# Fitting a minibinder to the proline-rich loop of an HxlR regulator

Proline is the signature residue of this site, recurring along an exposed loop beside valine and isoleucine. The target is an HxlR-family transcriptional regulator from Streptomyces, and the binder is a helical miniprotein of 68 residues. Every structure and binding outcome here is a computed prediction, not an assay result.

Target sequence: MHLSKTNPYSAACPGRPLIDLIGAKWTILVVGCLTRGPQRFGELAAELEGVTPKALTQTLRQLERNGLVLRTVHPVIPPHVEYELTPLGRTLLGPVEALLGWTDANIELCSAAQRAYDADV

Starting binder: SSAILDLFNKAADALEDVVESNVKDKKIREEIKKSLKSLKKLAKSMSKAELQKYIKEMKDTKEALLDD

Co-folded model of the target and the binder:
């Protein structure tokens, strides 16, 4: 069966930017953090140890641009911004949880392989 | 007034500048500016811990609103 709308192995594929986003360093973790509901920018930054504000902003903007995250500006005291998954963004939770589960299940095997590789310099 | 109050006022001013430049919805822009004005008035009666909390929140909000 031919899927004429998507060929992820082609650089010209219209779906390639979405694949690139999903594969980016922080995307999986940001989506995972939003599982529980709306989060403030500072809450995401604190939970994602090692993320720079620029990297977090870039990730959130790409998710927003793709309709996966809703950004809400709250003009209260103090003013703040919250991020939450859209209904479309919530469809990523299954795949994200599967990938995170895979890493948890396989980290010991991967670490052993890495040590063997590094020892063979 | 104190050094922490000066930092608070600078954070509020910086956030207001970013709101003016980056928040397209006029009603939300004006509501935020009104909230910041109210917050600056209240700041003189806040504890150091309260001021530090608001400074962090205002800086985080500024980062979230900056165009990338």
């Amino acid at each position: 069966m031919h899927l004429s709308k998507t060929n992820p192995y082609s650089a010209a594929c219209p779906g390639r930017p979405l694949i690139d986003l999903i594969g980016a360093k922080w995307t999986i973790l940001v989506v995972g953090c939003l599982t529980r509901g709306p989060q403030r920018f500072g809450e995401l930054a604190a939970e994602l140890e090692g993320v720079t504000p620029k990297a977090l902003t870039q990730t959130l903007r790409q998710l927003e641009r793709n309709g996966l995250v809703l950004r809400t500006v709250h003009p209260v005291i103090p003013p703040h911004v919250e991020y939450e998954l859209t209904p479309l963004g919530r469809t990523l939770l299954g795949p994200v949880e599967a990938l995170l589960g895979w890493t948890d299940a396989n980290i010991e095997l991967c670490s052993a392989a890495q040590r063997a590789y590094d020892a063979d310099v | 007034s104190s050094a922490i109050l000066d930092l608070f006022n600078k954070a509020a001013d910086a956030l207001e500048d970013v709101v003016e430049s980056n928040v397209k919805d006029k009603k939300i822009r004006e509501e935020i500016k009104k909230s910041l004005k109210s917050l600056k008035k209240l700041a003189k009666s806040m504890s150091k811990a309260e001021l530090q909390k608001y400074i962090k929140e205002m800086k985080d909000t500024k980062e979230a609103l900056l165009d990338d």

Each round makes replacements in the incumbent, the best design so far, and is judged against it.

## Round 1

In the binder's second helix, I28 rests on the target's V73, and S35 hydrogen-bonds to the backbone of target P75 and V76. Is there any binding benefit from I28L with S35A?

Yes, a predicted benefit, and both carry forward. L28 reaches P75 as well as V73, while A35 lies against V76. Nonpolar contact may suit this loop better than serine's hydrogen bonds, though neither replacement is tested alone.

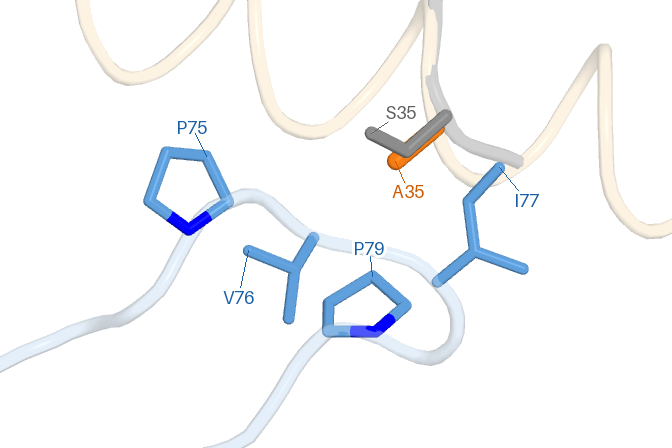
S35A beside target P75, V76, I77 and P79, with the old side chain gray, the new one orange and target residues blue. Dashes in these pictures mark polar contacts in a single prediction; only those that persist from model to model count as bonds in the text.

## Round 2

Binder A35 touches V76, while third-helix E57 forms a salt bridge with target R40 and contacts P78 and H80. Good or bad for binding: A35T and E57T?

Bad, the prediction says. T35 adds a hydrogen bond to the P75 backbone and touches more of the loop, but T57 retains only P78. Losing the charge pairing is a plausible cost.

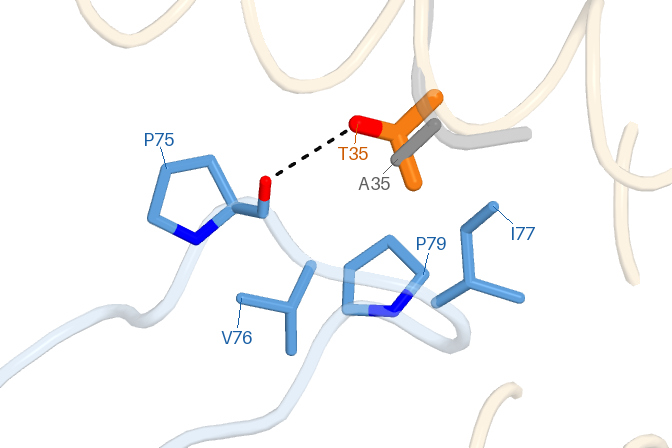
A35T with target P75, V76, I77 and P79.

## Round 3

Binder I32 covers target V73, P75 and P79. E63, late in the third helix, meets F41 and P53 and makes a backbone hydrogen bond with T57. What is the net effect of I32L and E63Q?

A net gain in predicted binding, and this becomes the incumbent. L32 keeps the same partners, Q63 hydrogen-bonds to T57, and binder L65 and D68 pick up target V73 and R61, respectively. A neutral amide may sit more comfortably than a charge beside F41 and P53.

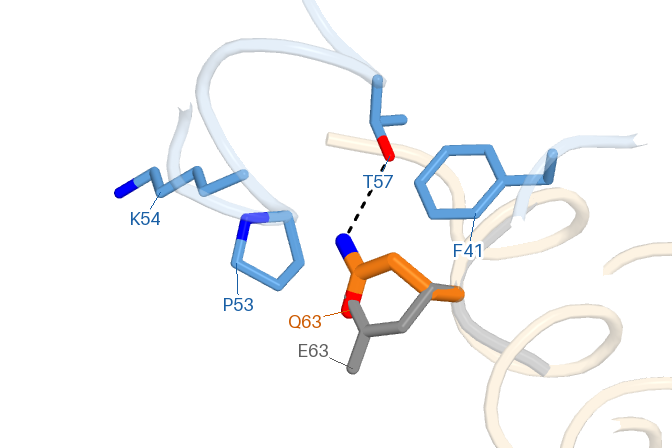
E63Q with target F41, P53, K54 and T57.

## Round 4

Binder L28 spans V73 and P75, A35 skims the loop, and Q63 bonds to T57. Would I regret ordering L28I, A35N and Q63E?

Probably, as predicted binding gets much worse. I28 only grazes its partners, and E63 is left with a backbone bond to T57, although N35 bonds to the P75 backbone. Undoing two replacements from earlier gains may explain the drop, but asparagine could share the blame.

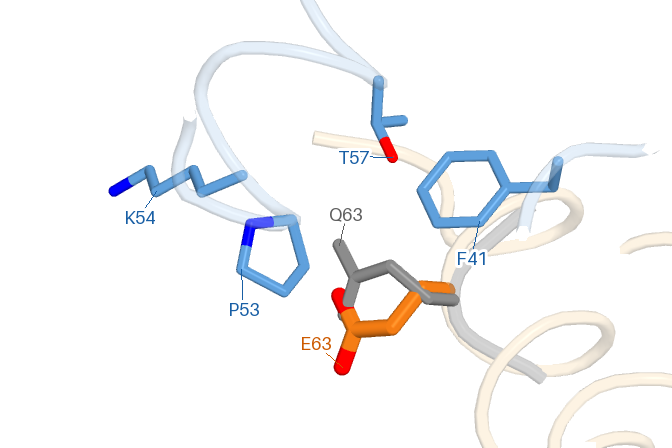
Q63E with target F41, P53, K54 and T57.

## Round 5

Binder L32 lies across V73, P75 and P79, and Q63 sits against F41, P53 and T57. Do L32A and Q63F make the binder less effective?

Yes, far less effective in the model. A32 reaches only P79, probably leaving the nonpolar patch poorly covered. F63 still meets F41 and P53, but its ring cannot supply glutamine's side-chain hydrogen bond.

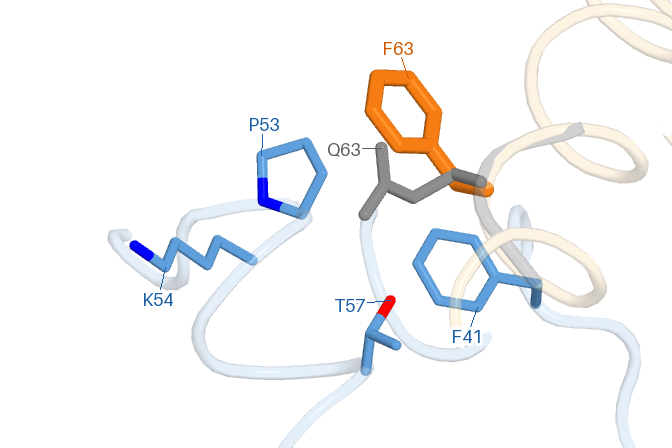
Q63F with target F41, P53, K54 and T57.

## Round 6

Second-helix L42 touches the target's I77, and third-helix D60 touches its F41 and G42. Does binding benefit from L42W and D60I?

No, the pair is a large predicted liability. W42 finds no lasting contact, while I60 keeps the same neighbors as aspartate. Tryptophan may be too bulky to take leucine's place against I77.

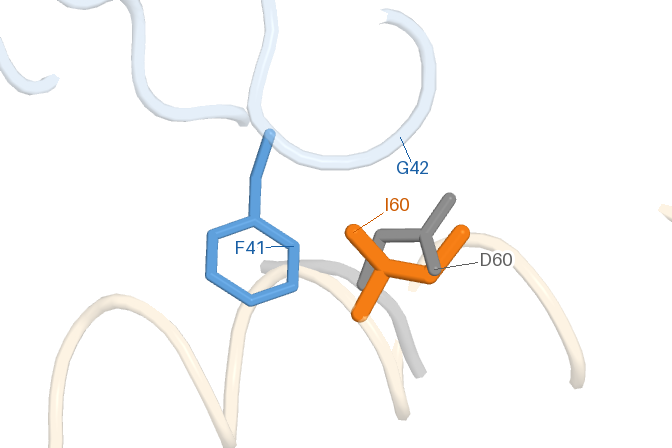
D60I with target F41 and G42.

## Round 7

Binder L39 contacts I77 and P78, and L42, a helical turn away, also meets I77. Are L39Y and L42N good or bad for binding?

Bad, by a wide computed margin. Y39 extends to P79, but N42 loses I77. Both substitutes tried at binder position 42 give up that contact, suggesting that a medium-sized aliphatic side chain fits best.

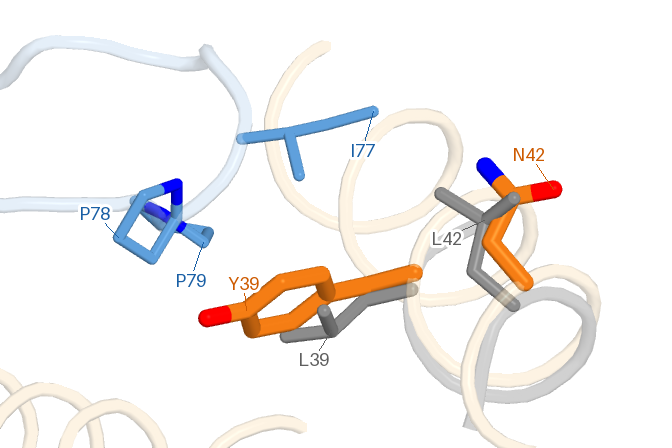
L39Y and L42N with target I77, P78 and P79.

## Round 8

Binder L28 meets V73 and P75, while Q63 hydrogen-bonds to T57. What is the net effect of shortening both, with L28V and Q63D?

A net loss in modelled binding. V28 no longer reaches P75, and D63 has only a backbone bond to T57. Reach probably matters at the first position, and a neutral hydrogen-bonding group at the second.

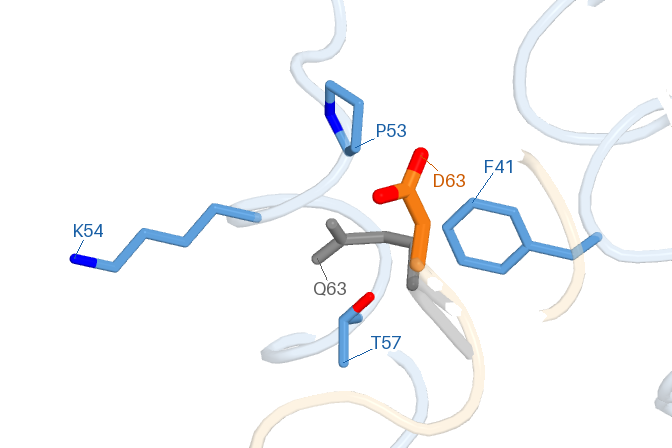
Q63D with target F41, P53, K54 and T57.

## Round 9

Binder S38 brushes I77 and E57 pairs with R40. A64 nestles against F41 and V81, with a backbone bond to R71. Is S38E, E57R and A64L an order I'd regret?

Probably. Predicted binding falls sharply, and no reliable placement emerges, so new contacts cannot be read. R57 might repel target R40, and leucine might overfill alanine's space.

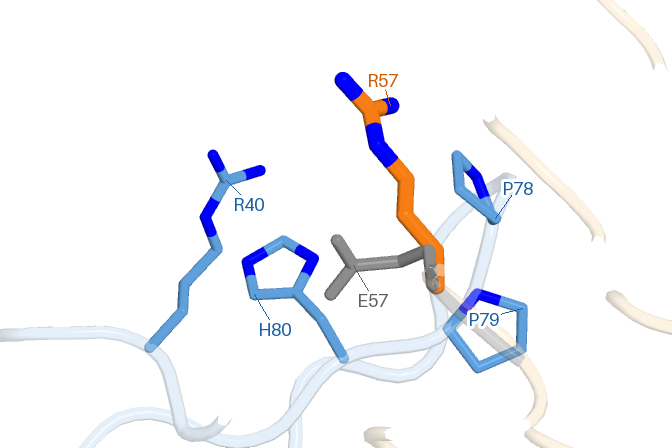
E57R, with the variant laid onto the earlier design's pose, beside target R40, P78, P79 and H80.

## Round 10

Binder L65 ends the third helix against target V73 and V81, and D68 in the tail makes a backbone bond with R61. Do L65I and D68Q leave the binder less effective?

Yes, less effective as computed. I65 only skims R71, V73 and V81, and Q68 has no stable partner. Isoleucine branches closer to the backbone than leucine, which may spoil the fit against the valines.

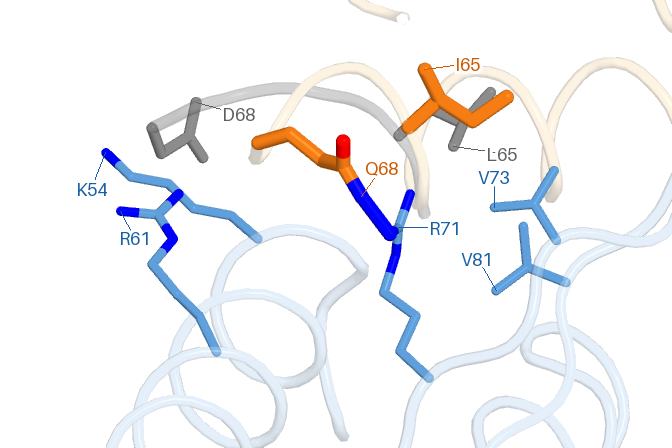
L65I and D68Q with target K54, R61, R71, V73 and V81.

## Round 11

Along the binder's third helix, Y54 touches P78, E57 pairs with R40, and T61 bonds to the P79 backbone while contacting H80. Is there any benefit from Y54K, E57L and T61M?

None. The predicted loss is large, and the binder's position becomes uncertain. Removing an aromatic ring, a salt bridge and a hydrogen bond together probably strips away too much anchoring.

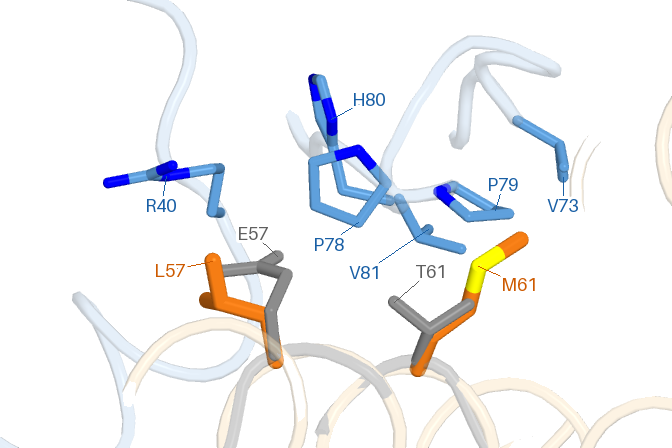
E57L and T61M, with the variant laid onto the earlier design's pose, beside target R40, V73, P78, P79, H80 and V81.

## Round 12

Binder A35 lightly touches the loop, and E57 reaches R40, P78 and H80. Good or bad for binding: A35I with E57D?

Very bad, according to the model. I35 presses against P75, V76, I77 and P79, and D57 keeps the salt bridge but loses H80. Binder Q63, A64 and L65 also shed contacts, so the extra bulk at position 35 may be shifting the whole interface.

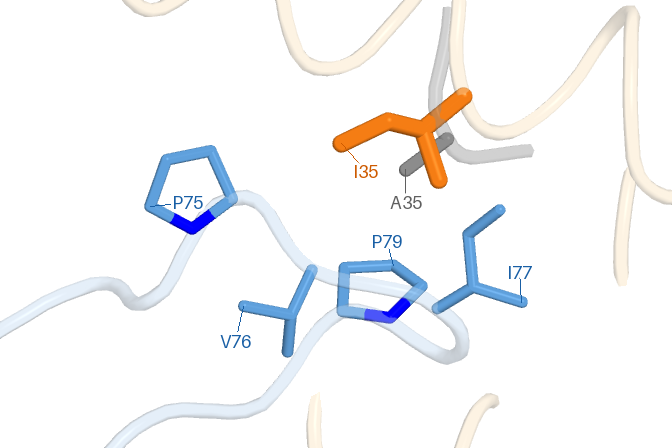
A35I with target P75, V76, I77 and P79.

## Round 13

First-helix F8 and V18 have no consistent contact with the target, and second-helix S38 grazes I77. What is the net effect of F8A, V18T and S38K?

A net predicted gain, and all three carry forward. K38 lies against I77, binder Y54 now touches it too, and L66 gains a backbone bond with target R61. Lysine's long hydrocarbon stem may help cover I77, though A8 and T18, still without steady contacts, could contribute indirectly.

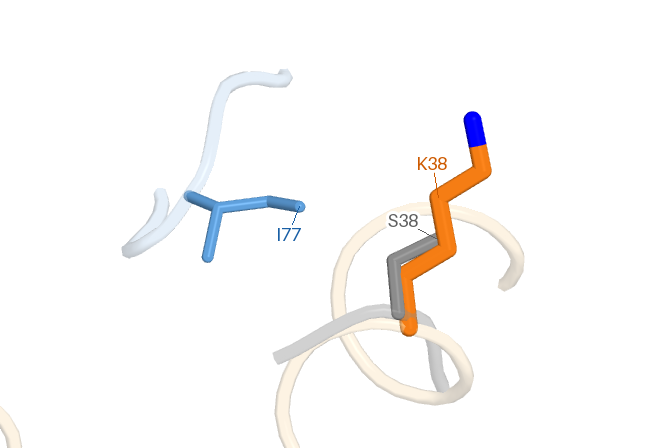
S38K with target I77.

## Round 14

Binder L28 covers V73 and P75, and E31 also leans on P75. Would I regret ordering L28R with E31S?

Probably, since computed binding is much weaker. R28 touches V73 and bonds to its backbone but loses P75, which S31 still contacts. As with isoleucine and valine, the substitute for L28 covers P75 less well, a likely part of the cost.

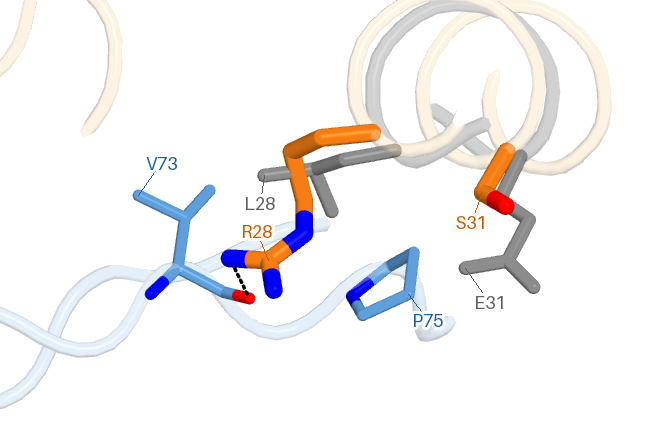
L28R and E31S with target V73 and P75.

## Round 15

Binder E31 rests on P75, and D68 now only brushes R61. Do E31I and D68H render the binder less effective?

Yes, it is predicted to bind less well. I31 and H68 keep essentially the same contacts, while binder L65 loses V73. The contacts at the replaced positions do not explain this result.

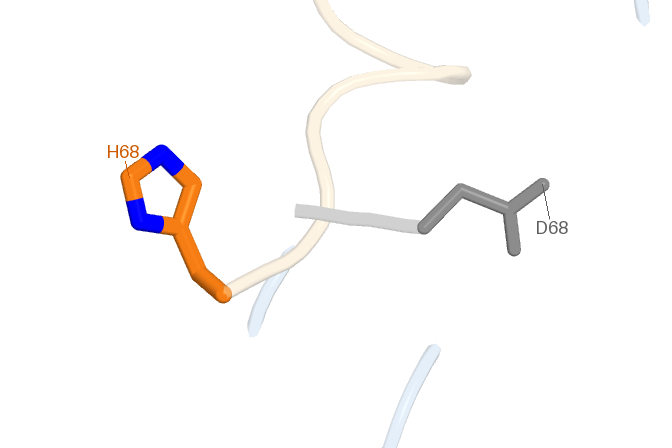
D68H, with the old binder laid onto the new pose and no target residue near enough to draw.

## Round 16

Binder Y54 contacts I77 and P78, while T61 sits against P79 and H80, bonded to the P79 backbone. Does binding gain anything from Y54I and T61H?

No, they are a severe predicted liability, with no dependable binding arrangement. Histidine may not fit where threonine's small hydroxyl meets the loop, and losing tyrosine's ring could also matter.

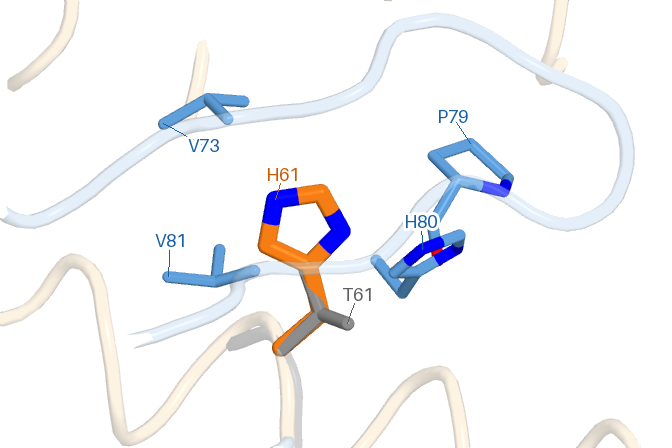
T61H with target V73, P79, H80 and V81.

## Round 17

Binder T61 holds the P79 backbone. A64 touches F41, V81 and Y83, with backbone bonds to R61 and R71. Are T61K and A64S good or bad for binding?

Bad, with a large predicted drop. The binder docks differently, leaving K61 against I77 and S64 without a steady partner. Every variant replacing T61 or A64 loses the original placement, suggesting that these small residues help set it, though neither is changed alone.

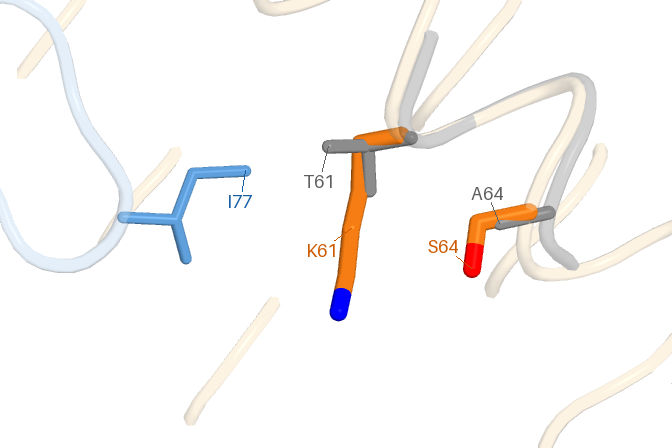
A64S and T61K, with the old binder laid onto the new pose, beside target I77.

## Round 18

Binder K56 just reaches target G42, and E57 pairs with R40 while touching P78 and H80. What is the net effect of K56R and E57D?

A large net loss in predicted binding. R56 makes no lasting contact, and D57 keeps R40 but loses P78 and H80. Charge alone seems insufficient, with glutamate's extra length probably needed to reach the loop.

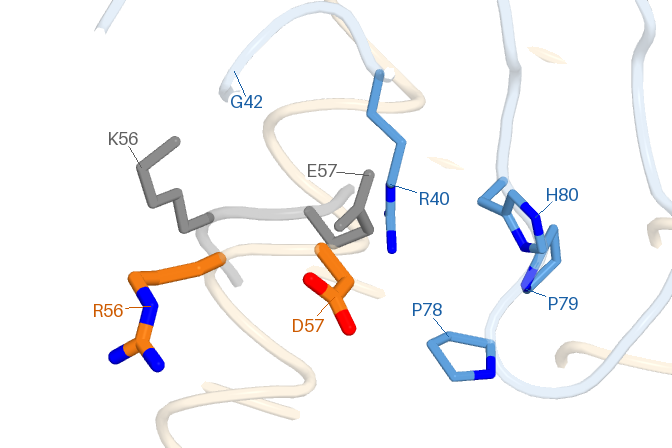
E57D and K56R with target R40, G42, P78, P79 and H80.

## What does this target want from a binder?

The best design comes from round 13 and carries F8A, V18T, I28L, I32L, S35A, S38K and E63Q. It is predicted to bind far better than the start, with a confidently modelled interface.

Final binder: SSAILDLANKAADALEDTVESNVKDKKLREELKKALKKLKKLAKSMSKAELQKYIKEMKDTKQALLDD

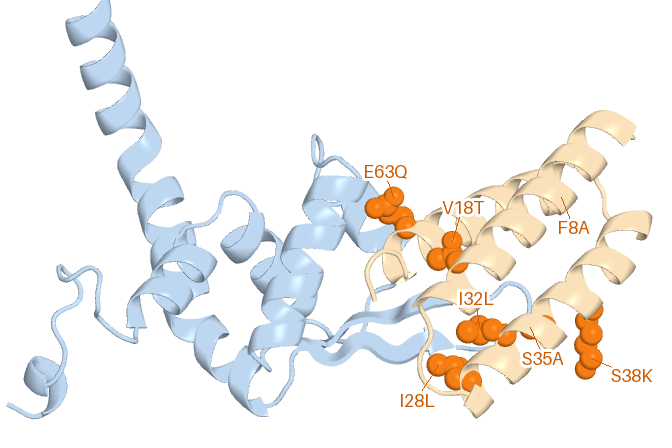
The whole final complex, with the target pale blue, the binder pale orange and side chains that differ from the start as orange spheres.

Because replacements always come in groups, each position's preference is an inference. On the second helix, the predictions favor leucines at 28 and 32 over target V73 and P75, a small alanine at 35, and L39, L42 and the stem of K38 around I77. Binder L15 and L36 add cover for P79.

On the third helix, they favor aromatic Y54 against I77 and P78, a full-length glutamate at 57 for R40, and T61 bonded to the P79 backbone. Neutral Q63 suits T57, compact A64 fits among F41, V81 and Y83, and L65 covers V73 and V81.

They disfavor enlarging binder positions 35, 61 and 64, shortening 28, 32 or 57, and putting an acid at 63. Variants that add hydrogen bonds to the target's backbone at binder positions 28 or 35 do not come out ahead, so a close nonpolar fit appears to be the better aim there.